Designing an antibody against a Methanoculleus DUF2795 protein

The target is a DUF2795 domain-containing protein from Methanoculleus, or possibly one domain of it.

Target sequence: MEVIETALPTAMTNSRIHEYLREAPYPATRQALVDRARKTGAPGDILRALERLPERLYASPDAVIETIGMLV

The site combines helical surfaces around Ile17, Asp45 to Arg52 and Asp62 to Gly69 with loops at both ends of the chain. It mixes nonpolar side chains with charged ones.

The binder is an antibody Fv, numbered sequentially along each chain. Residues labelled heavy or light are the binder's, and unlabelled ones are the target's. All structures and binding effects come from a computer model, not from measurement.

Starting design, our first lead: VH: EVQLVESGGGLVQPGGSLRLSCAASGFTISDYAIHWVRQAPGKGLEWVAYIDLDIGSISYADSVKGRFTISADTSKNTAYLQMNSLRAEDTAVYYCARDLSEFLRLFAYWGQGTLVTVSS VL: DIQMTQSPSSLSASVGDRVTITCRASQSIYSFLAWYQQKPGKAPKLLIYSASNLQSGVPSRFSGSRSGTDFTLTISSLQPEDFATYYCQQGLWFSDTPTFGQGTKVEIK

In silico complex, binder last:
């Protein structure tokens, strides 16, 4: 039986996602976003979100964030 | 079919303790965040806590920090809310809910709720 | 925490009326907003997700829209089964705390 009741660390805050998106070369492809975030040490949950993006050019961090919210 | 079934509600005295269960079926709780949302009689919805086993994250509303503990047992596909030092203002129907998807904290799936009454 | 300010807190309407409920977020939540309907003694039911997407099984008279941090739920022609309390909720996926508006009770006139 595996019970997980200990406090887990806070994985991500909204300010941290902008930090990893800000440094990409916009307009950016999905791969450019993933490559840059990996290089700067983005956590796995940010990388998973970026890897789920459709193939297209992203004009800004806000465009990326909005698109992630449409993934179902 | 995704289903959530809460249990463990009841009448308890102030200062007492109670553990709620949220039994999940139709999905694996390690893949989605499980949330507790409560509603005091005649009042609105109040988010209480979540556990996300995939990203290893737990969070609590300020009103319950230090008193409530959320946990999960993956072998039973069940989440729990341990409520200690209960107060009258904790009286509510407690719902468990699941995110619509792993990236949307929007709740398509809710249990039926379990009533907790904290009264002398 | 992101505050969700919902208005009005209650309204009275007749069957067939167009009903509009608004919700304002205290900061950008992009389109990460849901609308719920709740009837007495029942769990909330998701109506609209991601600001404007109709949940499966929800009648097309319900719609949602966004302008900046302002969000609107519209019922184009109110039906007897629509008398209920409606909640907005922000679910910004990188926020620690989902938050609800205080609710709007829609009552029969």
């Amino acid at each position: 039986m595996e019970v997980i009741e200990t406090a887990l660390p806070t994985a991500m805050t909204n300010s941290r996602i902008h930090e990893y998106l800000r440094e990409a070369p916009y307009p950016a492809t999905r791969q450019a976003l993933v490559d840059r975030a990996r290089k700067t040490g983005a956590p796995g949950d940010i990388l998973r979100a970026l890897e789920r993006l459709p193939e297209r050019l992203y004009a800004s961090p806000d465009a990326v964030i909005e698109t992630i919210g449409m993934l179902v | 079919e995704v289903q959530l079934v809460e249990s463990g509600g009841g009448l308890v005295q102030p200062g007492g303790s109670l553990r709620l269960s949220c039994a999940a079926s139709g999905f694996t709780i390690s893949d989605y965040a499980i949330h507790w949302v409560r509603q005091a009689p005649g009042k609105g919805l109040e988010w209480v806590a979540y556990i996300d086993l995939d990203i290893g994250s737990i969070s609590y509303a300020d009103s319950v920090k230090g008193r409530f503990t959320i946990s999960a047992d993956t072998s039973k596909n069940t989440a729990y809310l341990q409520m200690n030092s209960l107060r009258a203002e904790d009286t509510a129907v407690y719902y468990c809910a699941r995110d619509l998807s792993e990236f949307l904290r929007l709740f398509a799936y809710w249990g039926q709720g379990t009533l907790v009454t904290v009264s002398s | 925490d992101i505050q969700m300010t919902q208005s009005p807190s209650s309204l009275s309407a007749s069957v067939g009326d167009r009903v509009t409920i608004t919700c304002r977020a205290s900061q950008s939540i992009y389109s990460f907003l849901a609308w719920y309907q709740q009837k007495p003694g029942k769990a909330p039911k998701l109506l609209i997700y991601s600001a404007s997407n109709l949940q499966s099984g929800v009648p097309s008279r319900f719609s949602g829209s966004r302008s900046g941090t302002d969000f609107t739920l519209t019922i184009s022609s109110l039906q007897p089964e629509d008398f209920a309390t409606y909640y907005c909720q922000q679910g910004l996926w990188f926020s620690d705390t989902p938050t609800f508006g205080q609710g709007t009770k829609v009552e029969i006139k």

1. What does light Trp93→Tyr do in CDR-L3? Result: The mutation is predicted to diminish binding. Light Trp93 rests against Ile17, Ala49 and Ile68, whereas the variant cannot be placed reliably on the target. A hydroxyl group may be unwelcome in such a nonpolar patch. The starting design remains the current lead.

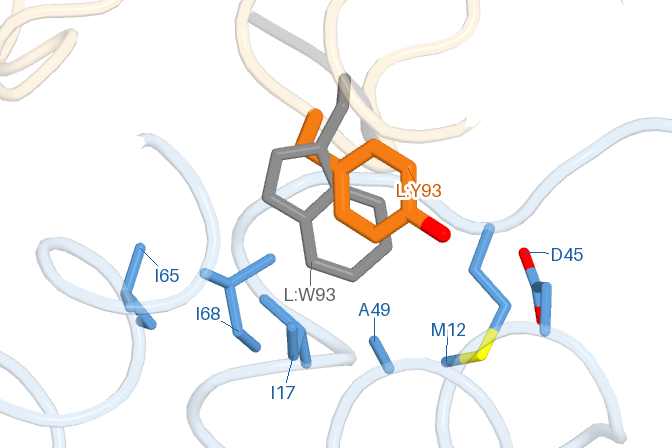
Light Trp93→Tyr near Ile17, Ala49 and Ile68, with the old side chain gray, the new one orange and target residues blue. Each close-up shows one of several predicted models, with close polar atoms joined by dashes; only those that persist from model to model count as bonds in the text.

2. What about light Trp93→Phe together with light Phe94→Tyr, both in CDR-L3? Result: This design is more likely to bind, by the model, and becomes the current lead. Light Phe93 keeps the tryptophan's partners and adds Asp45 and Ile46. Light Tyr94 holds on to Ile17, leaves Ile65, reaches Ile46 and Met12 to Asn14, and hydrogen-bonds to Asn14. Heavy Asp52 also gains a salt bridge with Arg48, while heavy Ile58 leaves Leu8. The rings seem to fit better as a pair, though neither can be credited alone.

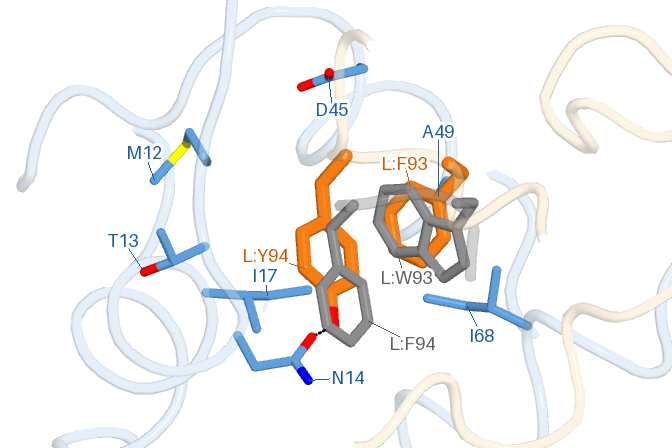
Light Trp93→Phe and light Phe94→Tyr with Asn14, Ile17, Ala49 and Ile68.

3. How does heavy Phe103→Lys in CDR-H3 fare alongside light Tyr49→Phe in the framework? Result: Predicted binding is greatly diminished, and the pair is dropped. In the current lead, heavy Phe103 lies against Arg52 and Leu71, and light Tyr49 against Val72. The variant has no dependable binding arrangement. Lysine may be repelled by Arg52, but the two mutations cannot be separated here.

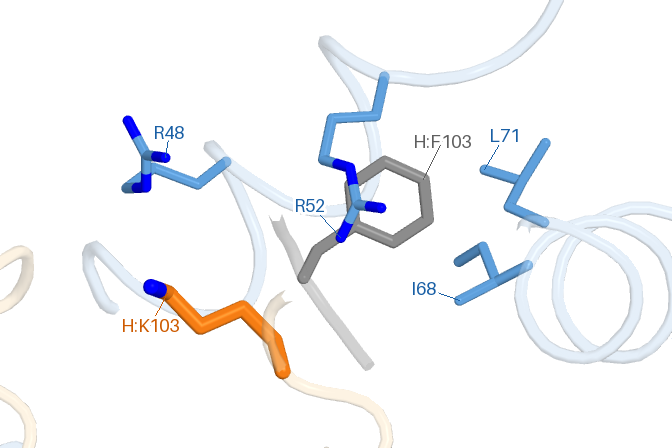
Heavy Phe103→Lys near Arg48, Arg52 and Leu71.

4. What follows from light Tyr30→Gln in CDR-L1? Result: The model finds this variant far less likely to bind, so the tyrosine stays. Light Tyr30 hydrogen-bonds to His18 and Asp62 while lying across Asp62, Ile65 and Glu66. Glutamine can form hydrogen bonds but lacks the broad ring and its reach, which may be why no reliable complex emerges.

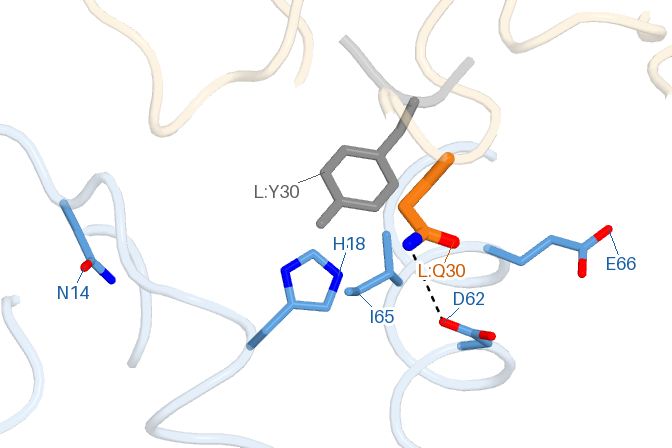
Light Tyr30→Gln beside His18, Asp62, Ile65 and Glu66.

5. What happens with heavy Glu102→Trp in CDR-H3? Result: It is predicted to diminish binding and is not kept. Heavy Glu102 makes a salt bridge with Arg52 and a backbone hydrogen bond to Arg48. The tryptophan instead meets Asp45, Ile46 and Ala49, and the antibody shifts, costing heavy Asp52 and heavy Ile55 their hold on Arg48. The new contacts apparently do not repay the lost charge pairing.

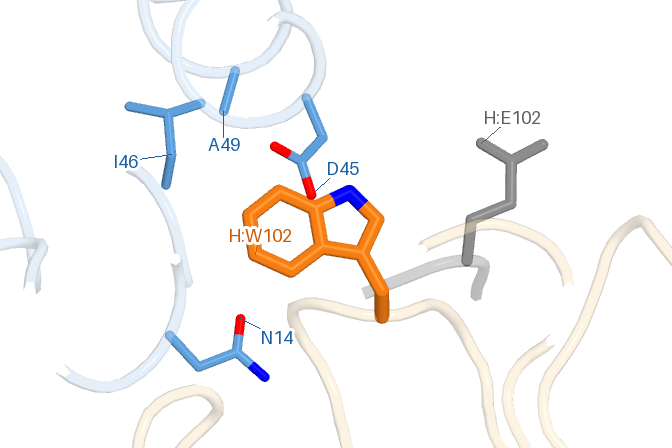
Heavy Glu102→Trp with Asp45, Ile46 and Ala49, the old binder superposed on the new pose.

6. How does light Ile29→Ser in CDR-L1 affect the design? Result: The variant is much less likely to bind, by the model, and is set aside. Light Ile29 has no consistent contact with the target, so contacts do not explain why the complex becomes uncertain. Perhaps the isoleucine supports the loop that presents light Tyr30.

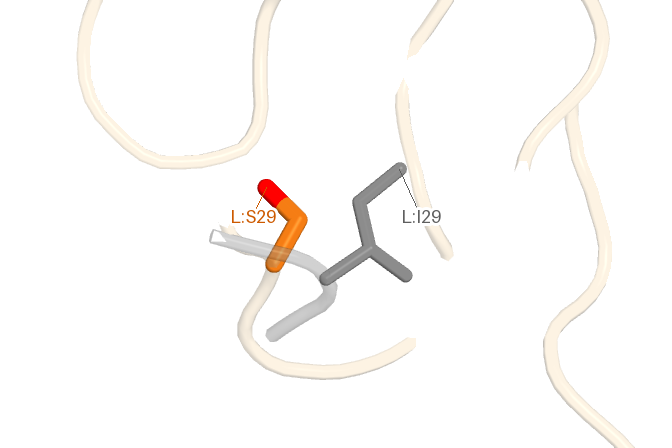
Close-up of light Ile29→Ser, with no target residue near enough to draw.

7. What comes of light Phe93→Trp combined with light Asp96→Ser in CDR-L3? Result: Together they are predicted to diminish binding, and the current lead stands. Light Trp93 keeps the nonpolar partners but loses Asp45, and light Ser96 touches Thr13 where the aspartate touched Thr10 and Ala11. The antibody shifts, gaining contact with Leu8 but breaking the heavy Asp52 salt bridge and heavy Glu102 hydrogen bond to Arg48, along with the light Tyr94 bond to Asn14. Either mutation could be responsible.

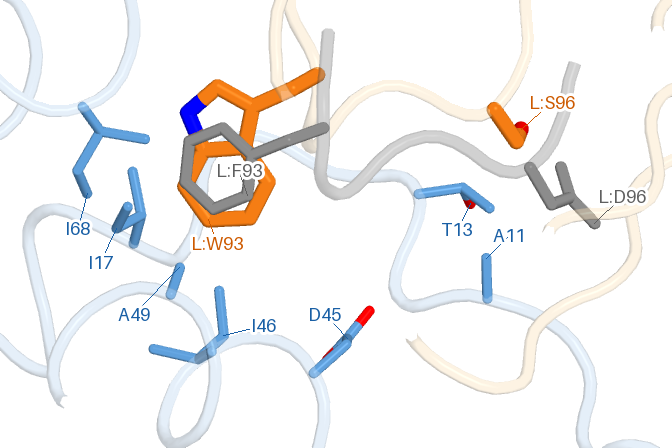
Light Phe93→Trp and light Asp96→Ser with Ala11, Thr13, Ile17, Asp45 and Ile68.

8. What does light Tyr30→Phe do in CDR-L1? Result: Predicted binding falls sharply, and light Tyr30 is retained. Phenylalanine keeps the ring but lacks the hydroxyl for bonding to His18 and Asp62, and the model cannot settle on a complex. Taken with step 4, this suggests that the position needs both ring and hydroxyl.

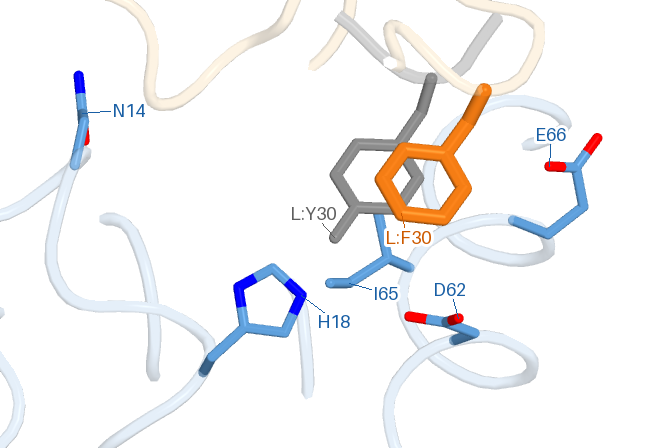
Light Tyr30→Phe beside His18, Asp62, Ile65 and Glu66.

9. And light Phe32→Gly, in the same loop? Result: The mutation is predicted to diminish binding greatly and is discarded. Light Phe32 covers Ile65, Ile68 and Gly69, where the target's lack of a side chain lets a ring approach the helix. The variant has no trustworthy placement, plausibly because it removes this cover and loosens the loop.

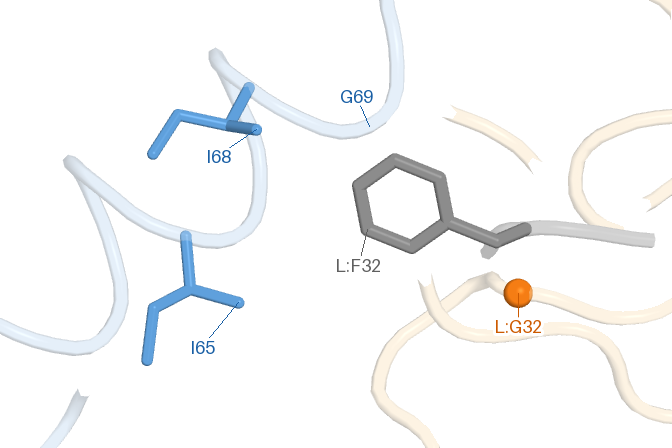
Light Phe32→Gly against Ile65, Ile68 and Gly69.

10. How does heavy Phe103→Lys fare with light Ser50→Tyr in CDR-L2? Result: By the model, this pair is far less likely to bind, and neither mutation is kept. Light Ser50 hydrogen-bonds to the Gly69 backbone, where a tyrosine may be too bulky, and the ring beside Arg52 and Leu71 is again removed. As in step 3, the complex is unresolved. The shared lysine is a suspect, although it is never tested alone.

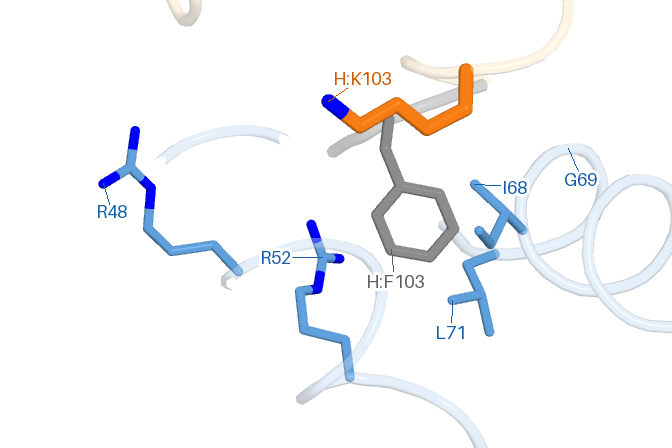
Heavy Phe103→Lys near Arg48, Arg52, Gly69 and Leu71.

11. What is the effect of light Leu92→Gly with light Phe93→Ile in CDR-L3? Result: The model predicts a large loss of binding, so the current lead stays. Light Leu92 only grazes Asn14, but light Phe93 fills the patch around Ile17, Ile46, Ala49 and Ile68. The variant finds no reliable position. A branched side chain may fill that space poorly, or glycine may make the loop too flexible.

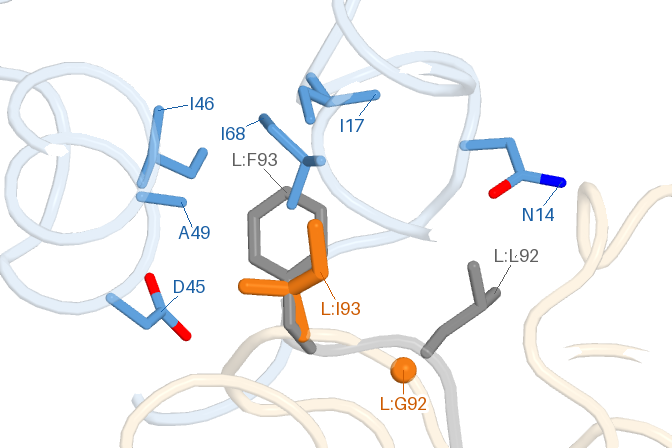
Light Leu92→Gly and light Phe93→Ile with Asn14, Ile17, Ile46, Ala49 and Ile68.

12. What about heavy Ile51→Ser in CDR-H2 with light Leu92→Lys in CDR-L3? Result: Binding is much less likely, by the model, and both are dropped. Heavy Ile51 has no lasting target contact and light Leu92 merely brushes Asn14, so contacts say little about why the complex becomes uncertain. Either nonpolar residue may help shape its loop.

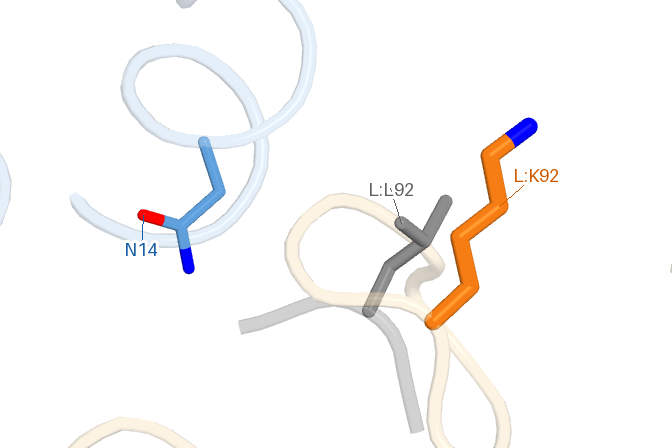
Light Leu92→Lys near Asn14.

13. What follows from heavy Ser57→Thr in CDR-H2 with heavy Phe103→Leu in CDR-H3? Result: The pair is predicted to boost binding and becomes the current lead. Heavy Thr57 reaches Ala11, where the serine had no regular partner. Heavy Leu103 keeps Arg52 and Leu71 and adds Arg48 and Ala49, perhaps nestling against the arginines' carbon stems. Heavy Ile51 and heavy Ile58 meet Leu8, and the latter's backbone bonds to that of Pro9. These gains seem to outweigh the loss of the light Tyr94 bond to Asn14 and the light Phe93 contact with Asp45, though the credit cannot be divided.

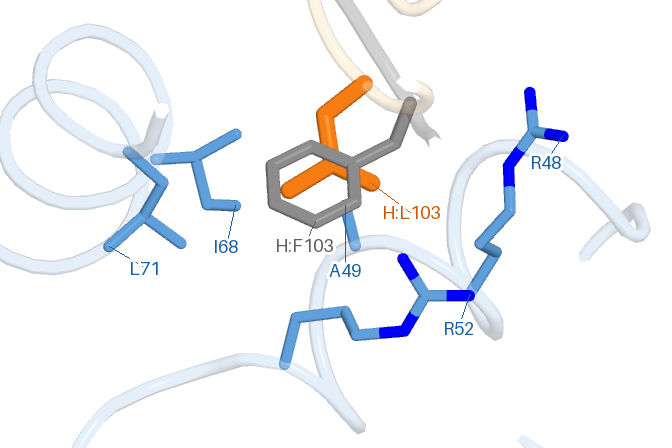
Heavy Phe103→Leu among Arg48, Ala49, Arg52 and Leu71.

14. What does heavy Gly56→Arg do in CDR-H2? Result: Predicted binding is about unchanged, and the current lead is retained. The glycine skims Leu8 and Pro9, and the arginine only skims Glu5, forming no salt bridge. Light Asp96 also loses touch with Thr13. This position appears peripheral, with room for a long side chain but little to gain from it.

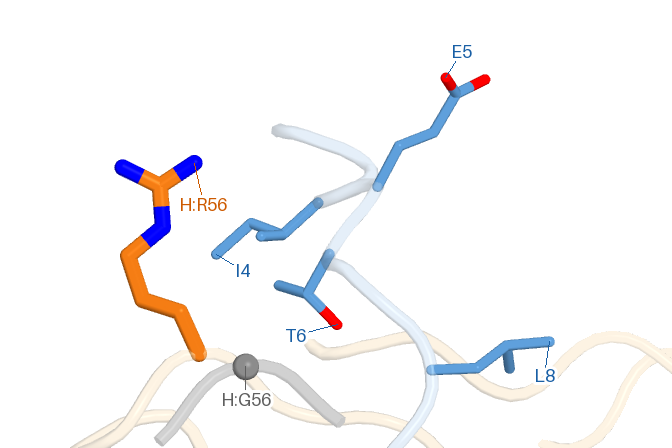
Heavy Gly56→Arg near Ile4, Glu5, Thr6 and Leu8.

15. How does light Tyr94→Arg in CDR-L3 fare? Result: It is predicted to diminish binding severely, so the tyrosine remains. Light Tyr94 now leans on Ile17 and Ile46, and with arginine no convincing complex forms. Burying a charge between these isoleucines is probably costly compared with placing a ring there.

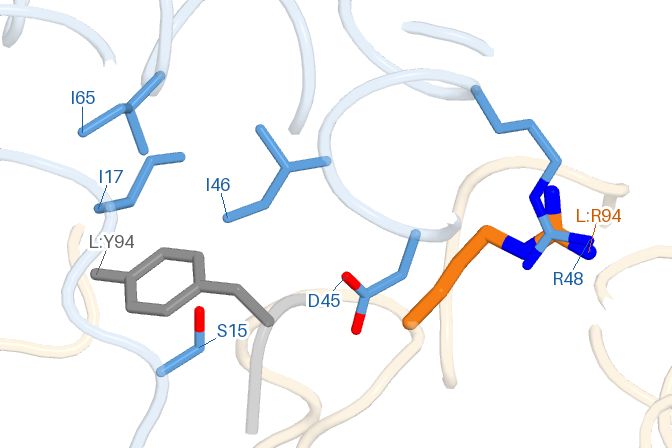
Light Tyr94→Arg near Ile17, Asp45, Ile46 and Arg48.

16. What comes of heavy Glu102→Asp in CDR-H3 with light Ser50→Leu in CDR-L2? Result: This variant is less likely to bind, by the model, and is not carried forward. Heavy Asp102 preserves the bonds to Arg48 and Arg52. Light Leu50 trades the Gly69 hydrogen bond for nonpolar contact with Gly69 and Val72. Heavy Leu104 gains Val72, but heavy Leu100 and light Tyr49 lose it, and light Phe32 loses Ile68. Crowding by the new leucine is a plausible cause, though the shorter acid may contribute.

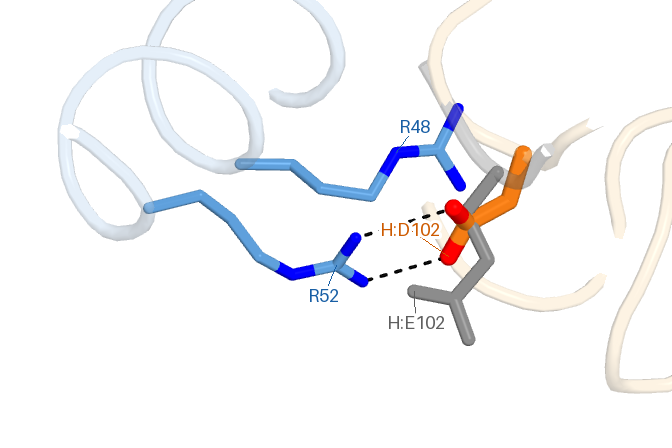
Heavy Glu102→Asp with Arg48 and Arg52.

17. What does light Asp96→Ser do by itself in CDR-L3? Result: The mutation is predicted to boost binding and enters the current lead. The aspartate touches Thr13, whereas the serine only brushes Ala11 and Met12, and light Phe93 regains Asp45. Removing a charge beside this uncharged stretch may let the loop settle better. That points toward the tryptophan as the trouble in step 7, although the background has changed since then.

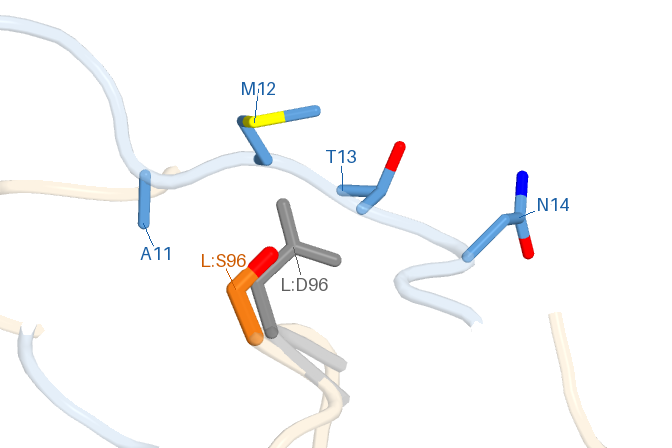
Light Asp96→Ser beside Ala11, Met12, Thr13 and Asn14.

The best design overall carries heavy Ser57→Thr and Phe103→Leu, and light Trp93→Phe, Phe94→Tyr and Asp96→Ser. The model finds it far more likely to bind than the starting design, with moderate confidence in the interface.

Final design: VH: EVQLVESGGGLVQPGGSLRLSCAASGFTISDYAIHWVRQAPGKGLEWVAYIDLDIGTISYADSVKGRFTISADTSKNTAYLQMNSLRAEDTAVYYCARDLSELLRLFAYWGQGTLVTVSS VL: DIQMTQSPSSLSASVGDRVTITCRASQSIYSFLAWYQQKPGKAPKLLIYSASNLQSGVPSRFSGSRSGTDFTLTISSLQPEDFATYYCQQGLFYSSTPTFGQGTKVEIK

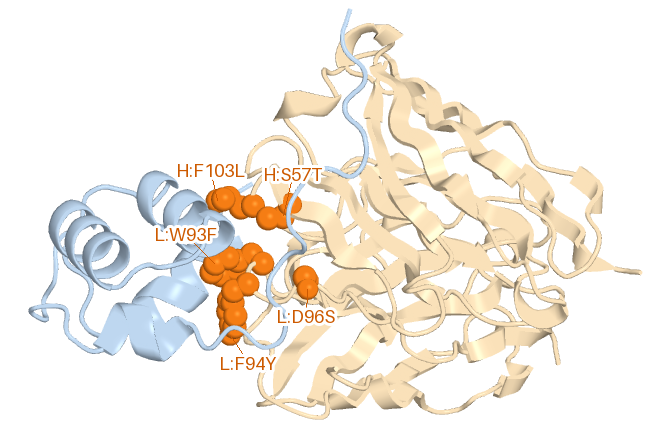
The whole final complex, with the target pale blue, the binder pale orange and side chains that differ from the start as orange spheres.

What does this target want from a binder? The predictions favor aromatic cover for its nonpolar surfaces: light Phe93 and Tyr94 around Ile17 and Ile46, and light Phe32 over Ile65, Ile68 and Gly69. Light Tyr30 appears to need both ring and hydroxyl to engage His18 and Asp62. Around Arg48 and Arg52, the favored design places acids at heavy 52, 54 and 102, with a nonpolar leucine at heavy 103. It keeps small, neutral polar residues at light 50, light 96 and heavy 57, while heavy Ile58 pairs with the backbone of Pro9 and Ala11.

The predictions argue against arginine at light 94, tryptophan at heavy 102 and stripping away the CDR-L1 rings. Evidence from paired mutations also cautions against lysine at heavy 103 and bulk at light 50. Finally, they favor keeping light Ile29, which appears to matter despite having no consistent contact with the target.